Client: My target is a phosphoesterase from Bacillota, possibly just one domain of it: MKVLIVSDTHGKENTLDEVLLRETPFDVLIHCGDVEGQEDYLEAALDCPAYIVAGNNDFFSDLDRELEIDLAGTKVLITHGHNYGVSLDPAELIDEAASRGISVVFFGHTHKPVILRRGNITAVNPGSLSYPRQEGRTPSYAVLDIDRQGKFHFKIKYMTA

My starting nanobody, numbered sequentially like the target, is: QVQLQESGGGLVQAGGSLRLSCAASGSGFSIYAMGWYRQAPGKQRELVAAISDDGRTKYANSVKGRFTISRDNAANTVYLQMNSLKPEDTAVYYCNVRVEYPDRRTGSYWGQGTQVTVSS

The predicted pose of the binder on its target:
């Protein structure tokens, strides 16, 4: 199973469209928020499920603020993370996942890609395709490959210019 | 359950001001956003202004610089200060409140509407 994870696209389509084309085929899309009106576009453009949460700039949309989903038998939390103070420290978000028995968390908001492991919990931020904030400022996203044994393999990928 | 009490509408001359208010009551939820939509006869309902629980605001382009949204979190009340009113602002104004429940599900609640009429 291949899962494409993007975040913080802020209504910009160019880089998002390139990533969708580059990573096709994939089985699931996850968008960690600040989608700013692209939710209908993504639903129309994709032949696979799309799980999209509201970011801080989507505060008055009809999107859910969080989603708990099942990926190949593993419970996963999807949130933008702004309600958990992830700009300062993802610790509150990780503690919340732990309290729910959730081992995998996808988040956004910081515009900086990261794969963070604490205990049995993996927290993944794909960064931003539109407004990257890490050194080098290259648009980024994440890919999750779930193998036949159900093991999760995470990778941050960059749109090199 | 969320209950909404709207007030502040009426008739005003062009260039005048009105202040709308919407108080939310009830228990078992937290309010993460509040705002105002409006609907003129024969037109679609449109967003006017919204404010989040952390103070972020959003305005329709047609009201920027004239309208100001604010909230009192302790009173669960949102206000819309409408200045420099124009005849095109004539509409029914609907309060909308967005809530989150302890199970993280969300809900959206509408007021009954408040008529605002701006005469030339």
């Amino acid at each position: 199973m291949k899962v494409l994870i993007v975040s913080d696209t802020h209504g910009k389509e160019n880089t998002l469209d390139e990533v969708l084309l580059r990573e096709t085929p994939f089985d699931v899309l996850i968008h960690c928020g600040d989608v700013e009106g692209q939710e209908d576009y993504l639903e129309a453009a994709l032949d696979c499920p799309a799980y999209i949460v509201a970011g801080n700039n989507d505060f008055f949309s009809d999107l859910d603020r969080e989603l708990e989903i099942d990926l190949a038998g593993t419970k996963v939390l999807i949130t933008h993370g702004h309600n958990y103070g992830v700009s300062l420290d993802p610790a509150e978000l990780i503690d919340e996942a732990a309290s729910r028995g959730i081992s995998v968390v996808f988040f956004g908001h910081t515009h900086k890609p990261v794969i963070l492991r604490r205990g049995n919990i993996t927290a993944v931020n794909p960064g931003s395709l539109s407004y990257p904030r890490q050194e080098g400022r290259t648009p980024s996203y994440a890919v999750l490959d779930i193998d036949r044994q159900g093991k999760f393999h995470f990778k941050i990928k960059y749109m090199t210019a | 359950q969320v209950q909404l009490q709207e007030s502040g509408g009426g008739l005003v001359q062009a260039g005048g001001s009105l202040r709308l208010s919407c108080a939310a009551s009830g228990s078992g939820f937290s309010i993460y956003a509040m705002g105002w939509y409006r609907q003129a006869p024969g037109k679609q309902r449109e967003l006017v202004a919204a404010i989040s629980d952390d103070g972020r605001t959003k305005y329709a382009n047609s009201v920027k610089g004239r309208f100001t949204i604010s909230r009192d979190n302790a009173a669960n009340t949102v206000y819309l200060q409408m200045n420099s009113l124009k005849p095109e602002d004539t509409a029914v104004y609907y309060c909308n409140v967005r809530v989150e429940y302890p199970d993280r599900r969300t809900g959206s609640y509408w007021g009954q509407g408040t008529q605002v009429t701006v005469s030339s």

Consultant: Every structure and outcome here is a computed prediction, with no experimental check.

Client: I'm planning Arg56Leu in the binder's CDR2, where the arginine rests against the target's Asn56 and Phe59. What happens to predicted binding?

Consultant: Predicted binding increases, making this the incumbent, the best design so far. Leucine keeps those contacts and adds the target's Asn57. A compact hydrocarbon side chain may suit Phe59's ring better than a long, charged one.

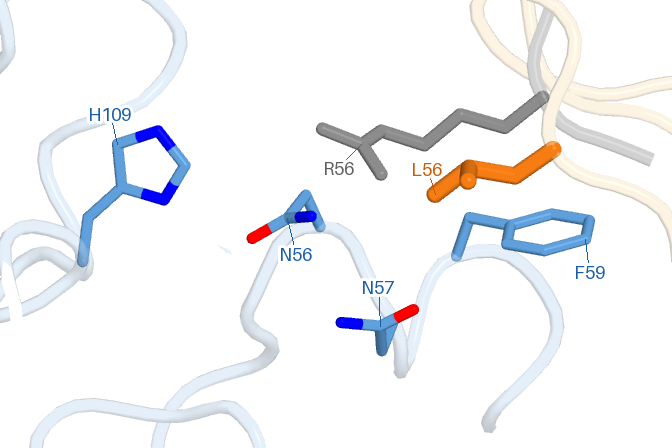
Arg56Leu beside the target's Asn56, Asn57 and Phe59, with the old side chain gray, the new one orange and target residues blue. These views use one predicted model apiece and draw its polar contacts as dashes; the text counts only contacts that most of the models share.

Client: How does Tyr32Asp + Ser52Leu compare with the incumbent in predicted affinity? Tyr32 in CDR1 lies against the target's Arg65, and Ser52 in CDR2 against Phe59.

Consultant: It is predicted to fall far short, with no reliable placement on the target. Losing an aromatic ring or crowding Phe59 could be responsible, but this pair cannot separate them.

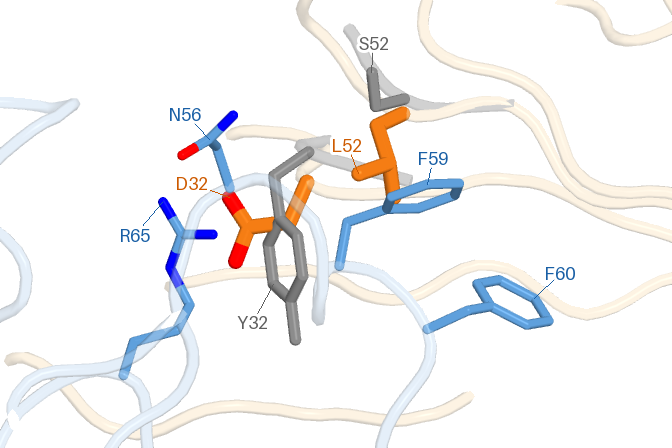
Tyr32Asp + Ser52Leu near the target's Phe59, Phe60 and Arg65.

Client: Claim: Ser52Val alone, at that Phe59 contact, is predicted to make a better binder. Agree or disagree?

Consultant: Disagree; predicted binding is far worse, and the docking becomes uncertain. Valine branches close to the backbone and lacks a hydroxyl, so the site may need serine's small size or polarity.

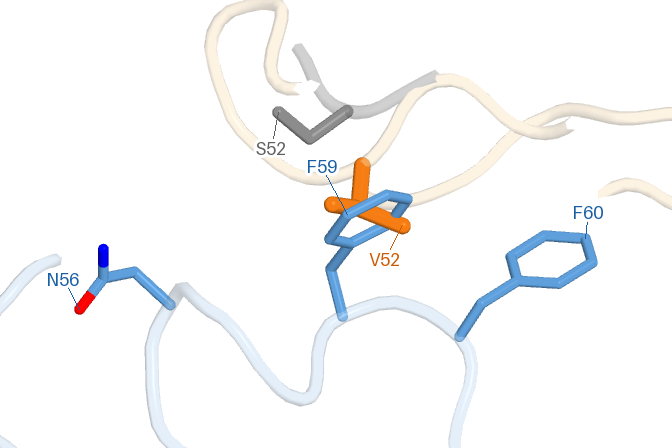
Ser52Val near the target's Asn56, Phe59 and Phe60.

Client: Is the binder modelled to attach better after Tyr32His + Leu56Ile + Arg98Leu + Arg104Ser? Tyr32 meets the target's Arg65, and Leu56 its Asn56, Asn57 and Phe59. In CDR3, Arg98 leans on Phe60 and hydrogen-bonds to the backbone of Phe60 and Ser61, while Arg104 lies against and hydrogen-bonds to Tyr84, near the target's like-charged Arg100.

Consultant: No, it is modelled to attach far less well, without a trustworthy arrangement. Losing the arginines' hydrogen bonds may hurt, but no single substitution can be blamed.

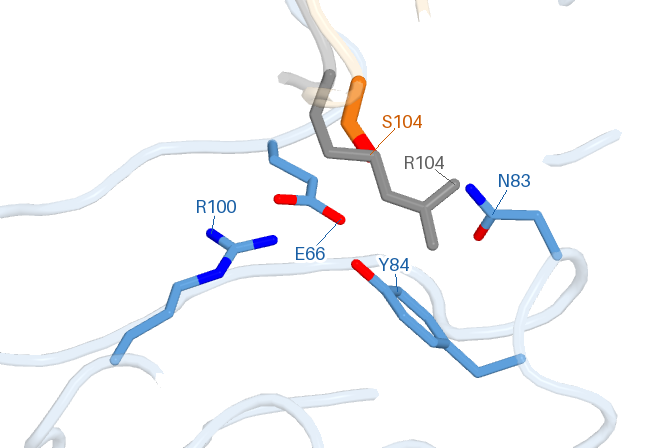
Arg104Ser near the target's Glu66, Tyr84 and Arg100.

Client: If Ala50Pro were built, would it be expected to beat the incumbent? Ala50 in CDR2 touches the target's Phe59 and Phe60.

Consultant: Probably not; it is predicted to bind worse. Proline still touches both rings, but the binder's Lys58 loses Phe59. Proline's constrained backbone, which cannot donate a hydrogen bond, may distort this strand.

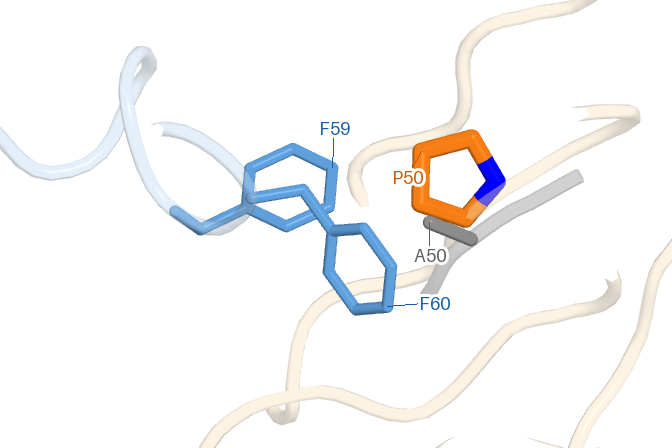
Ala50Pro beside the target's Phe59 and Phe60.

Client: Is Ser52Arg, replacing the serine against the target's Phe59, expected to keep, gain or lose binding?

Consultant: It is expected to lose a great deal, and no dependable complex emerges. With a polar replacement faring like a hydrophobic one, limited room looks the simplest explanation.

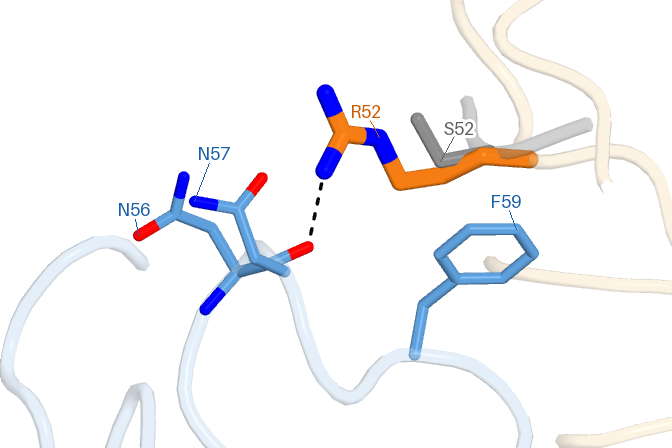
Ser52Arg near the target's Asn56, Asn57 and Phe59.

Client: Next is Leu56Asp + Glu100Phe. Leu56 contacts the target's Asn56, Asn57 and Phe59, and Glu100 in CDR3 forms a salt bridge with Arg65. What happens to computed binding?

Consultant: Predicted binding drops sharply, leaving the binder's position unresolved. The variant puts a charge beside an aromatic ring and removes Arg65's acidic partner; either could be costly.

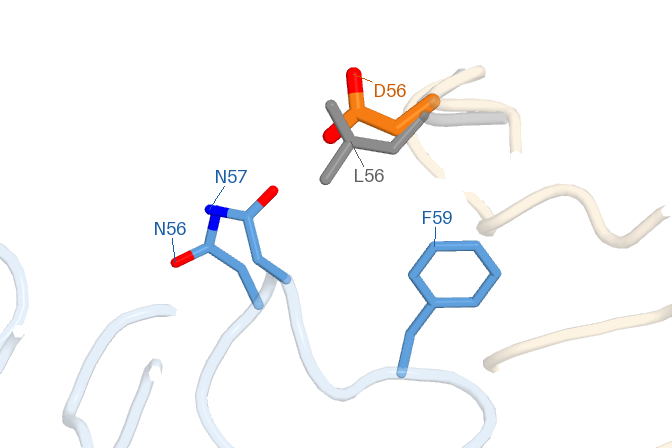
Leu56Asp near the target's Asn56, Asn57 and Phe59.

Client: How does Gly35Ser + Arg98Thr compare? Gly35 in CDR1 only grazes the target's Phe60, while Arg98 rests on it and bonds to the backbone there and at Ser61.

Consultant: It falls far below the incumbent in predicted affinity, with no settled binding mode. Threonine is probably too short to replace arginine's bonds, though serine might also crowd Phe60.

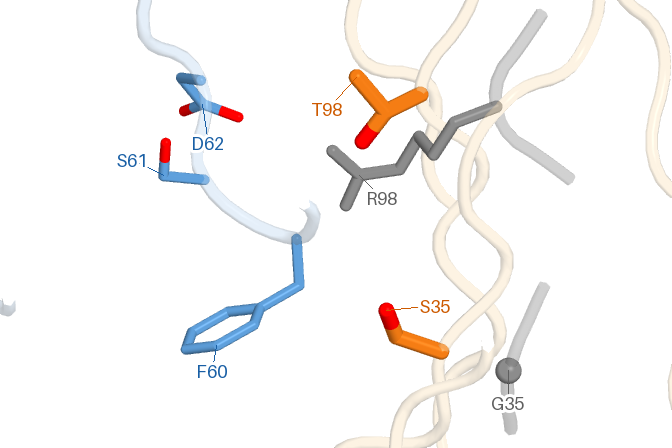
Gly35Ser + Arg98Thr near the target's Phe60, Ser61 and Asp62.

Client: Claim: Ala33Val + Leu56Ser + Thr57Asp + Arg104His is predicted to bind better. Ala33 in CDR1 touches the target's Phe59 and Phe60, Leu56 and more faintly Thr57 meet Phe59, and Arg104 bonds to Tyr84. Agree?

Consultant: Disagree; computed binding is much worse, and the fit is indeterminate. Extra bulk at 33 and more polarity at 56 and 57 may disturb the packing around the phenylalanines, but their effects are entangled with that of His104.

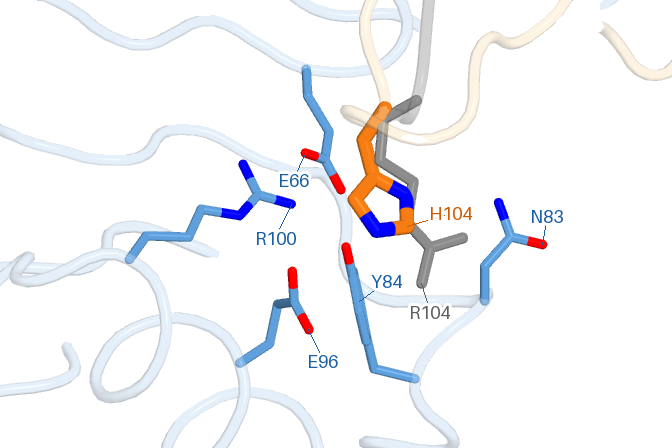
Arg104His near the target's Glu66, Tyr84, Glu96 and Arg100.

Client: Is the binder expected to attach better after Tyr32Asp alone, replacing the ring against the target's Arg65?

Consultant: No, far less well by prediction, and it cannot be placed with confidence. Aspartate might seem a natural partner for arginine, but tyrosine's broad face and reach apparently matter more than an opposite charge.

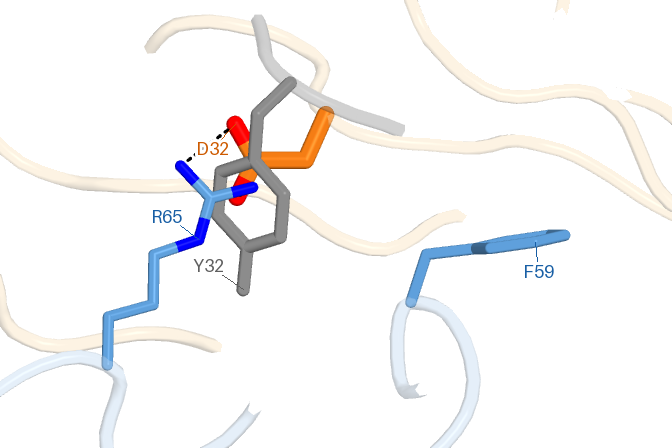
Tyr32Asp near the target's Phe59 and Arg65.

Client: Would Arg98Lys + Arg104Lys beat the incumbent? Those arginines hydrogen-bond to the target's Phe60 and Ser61 backbone and to Tyr84, respectively.

Consultant: The prediction is yes, and it becomes the incumbent. Lys98 stays on Phe60 but trades the backbone bonds for a salt bridge with Asp62. Lys104 leaves Tyr84 for Glu66, still near the target's Arg100. The binder's Thr106 gains a hydrogen bond to Asp64, while Leu56 loses Asn57. Flexible positive side chains may suit this acidic stretch, though neither lysine earns separate credit.

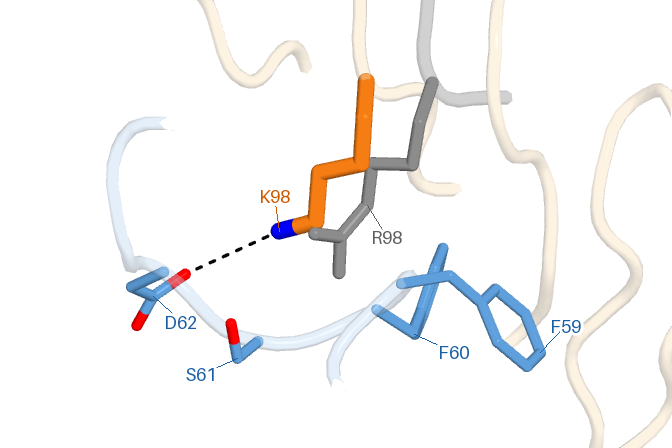
Arg98Lys beside the target's Phe60, Ser61 and Asp62.

Client: Is Thr106Val expected to keep, gain or lose binding? This CDR3 threonine has that bond to the target's Asp64 and lies against Arg65.

Consultant: It is expected to gain, and is carried forward. Valine swaps the hydroxyl for a methyl, giving up the hydrogen bond while nestling against Asp64 and Arg65. Even charged residues have hydrocarbon portions, and covering those may be worth more here.

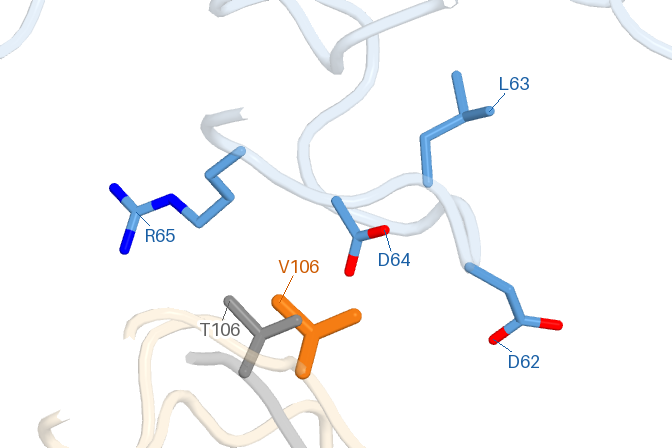
Thr106Val beside the target's Asp64 and Arg65.

Client: I'm considering Lys98Arg + Glu100Phe. Lys98 touches the target's Phe60 and pairs with Asp62, and Glu100 pairs with Arg65. What happens to modelled binding?

Consultant: It decreases steeply in the prediction, with no clear docking. Earlier incumbents tolerated Arg98, and both variants carrying Phe100 fare badly, so I suspect the loss of glutamate or the added ring, although Glu100Phe is never tried alone.

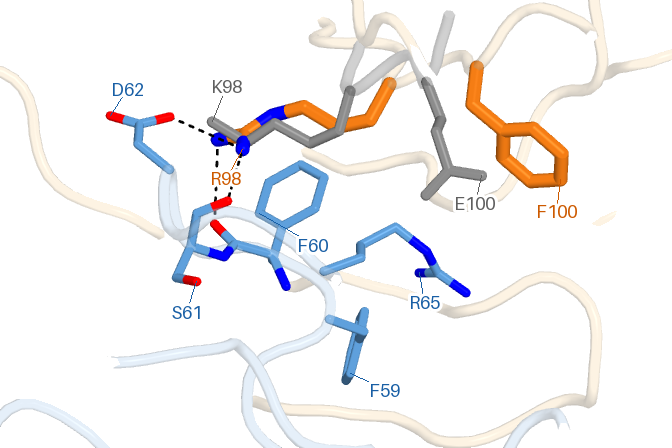
Lys98Arg + Glu100Phe near the target's Phe60, Asp62 and Arg65.

Client: How does Ala50Leu compare, enlarging the alanine against the target's Phe59 and Phe60?

Consultant: Its predicted affinity closely matches the incumbent's, so it is not adopted, but the binder shifts. Leu50 touches only Phe60. Tyr32 gains Phe59 and a hydrogen bond to Ser61's backbone, and Ser52 gains Phe60. Meanwhile Ala33 loses Phe59, and framework residues Tyr37 and Leu47 lose Phe60. The gains and losses seem to cancel.

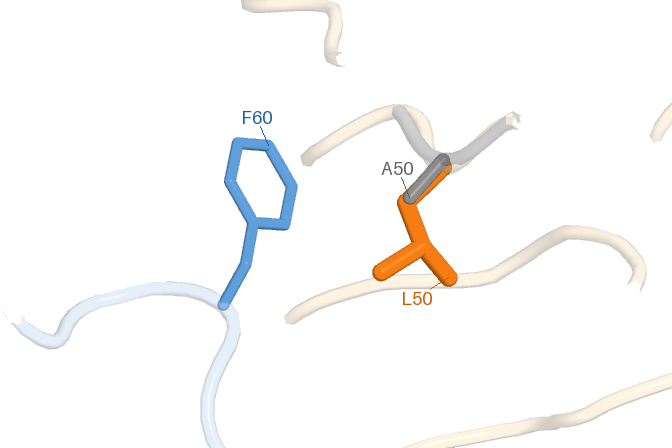
Ala50Leu beside the target's Phe60.

Client: Claim: Ala50Leu + Ile51Val + Asp103Asn + Lys104Arg is predicted to bind better. Ala50 touches the target's two phenylalanines, Ile51 brushes Phe59, Asp103 has no lasting contact, and Lys104 rests on Glu66 near Arg100. Agree?

Consultant: Agree, it is predicted to bind better and takes over as incumbent. The same shift appears, with Leu50 on Phe60. Val51 just brushes Phe60, and Asn103 Glu66. Arg104 lies along Arg65 and Glu66, bonds backbone to backbone with them, and forms a salt bridge with Glu66. Since Ala50Leu alone makes little difference, the gain presumably needs something from the others, perhaps this CDR3 pairing or the removal of a negative charge near Glu66.

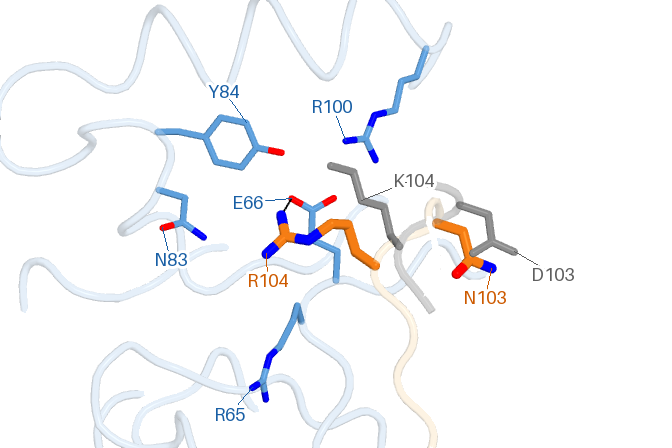
Asp103Asn + Lys104Arg beside the target's Arg65 and Glu66.

Client: Is it predicted to attach better after Leu56Ile + Arg105Gly? Leu56 now sits on the target's Phe60, and Arg105 in CDR3 on Asp64 and Leu67.

Consultant: No, modelled attachment is far poorer, with no convincing orientation. Glycine removes a contacting side chain and may loosen CDR3, though isoleucine's different branching could also contribute.

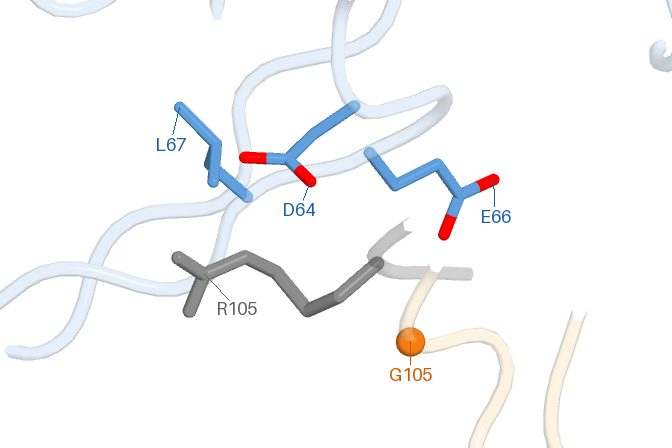
Arg105Gly near the target's Asp64, Glu66 and Leu67.

Client: Would Ser52Phe beat the incumbent, given that the serine now touches the target's Phe59 and Phe60?

Consultant: Probably not; it is predicted to fall far short, and the complex is ill defined. Aromatic stacking needs space, and every larger residue tried here fares badly, suggesting there is little.

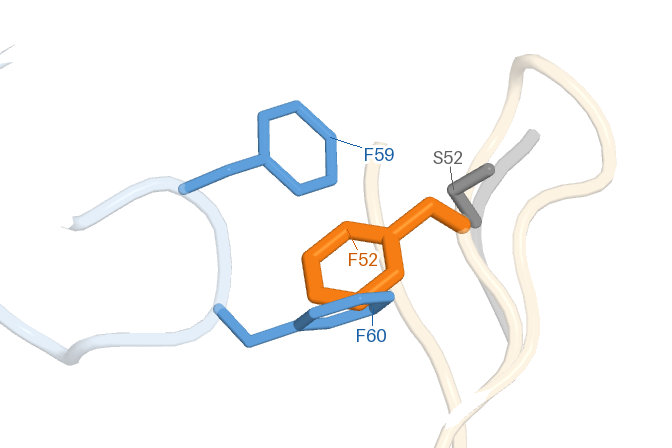
Ser52Phe near the target's Phe59 and Phe60.

Client: Is Tyr32Leu + Val106Met expected to keep, gain or lose binding? Tyr32 contacts the target's Phe59 and Arg65 and bonds to Ser61's backbone. Val106 lies along Asp62 through Arg65, its backbone bonded to Asp64.

Consultant: It is expected to lose heavily, with no credible bound position. Leucine cannot supply tyrosine's ring or hydroxyl, and methionine may be too long for valine's niche; either might explain it.

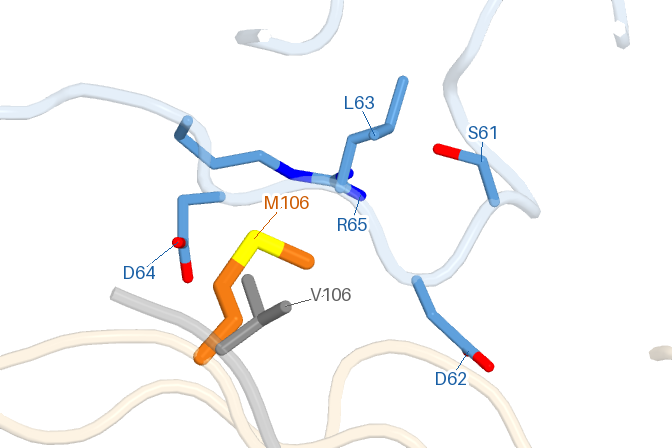
Val106Met near the target's Asp62, Leu63, Asp64 and Arg65.

Client: Which design is best overall?

Consultant: The one carrying Ala50Leu + Ile51Val + Arg56Leu + Arg98Lys + Asp103Asn + Thr106Val, with position 104 back to arginine. It is predicted to bind far better than the start, through a confidently modelled interface: QVQLQESGGGLVQAGGSLRLSCAASGSGFSIYAMGWYRQAPGKQRELVALVSDDGLTKYANSVKGRFTISRDNAANTVYLQMNSLKPEDTAVYYCNVKVEYPNRRVGSYWGQGTQVTVSS

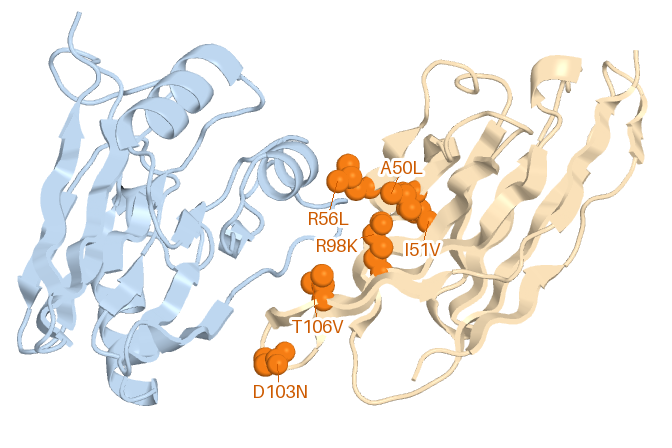
The final complex, with the target pale blue, the binder pale orange and side chains that differ from the start as orange spheres.

Client: So what does this target want from a binder?

Consultant: The predictions favor gripping its stretch from Phe59 to Leu67 in two ways. Around Phe59 and Phe60, they favor close packing by the binder's small Ala33 and Ser52, aliphatic Leu50 and Leu56, and Lys58, with Tyr32 spanning Phe59, Ser61 and Arg65.

Along the charged portion, they favor CDR3 side chains with reach and complementary charge: Lys98 for Asp62, Arg104 for Glu66, and Glu100 beside Arg65. Arg105 covers Asp64 and Leu67, and compact, nonpolar Val106 fits along Asp62 to Arg65.

The clearest things to avoid are enlarging Ser52, replacing Tyr32 with aspartate and putting proline at 50. Shorter, uncharged residues at 98, phenylalanine at 100 and glycine at 105 also look unfavorable, though that evidence comes only from combined substitutions.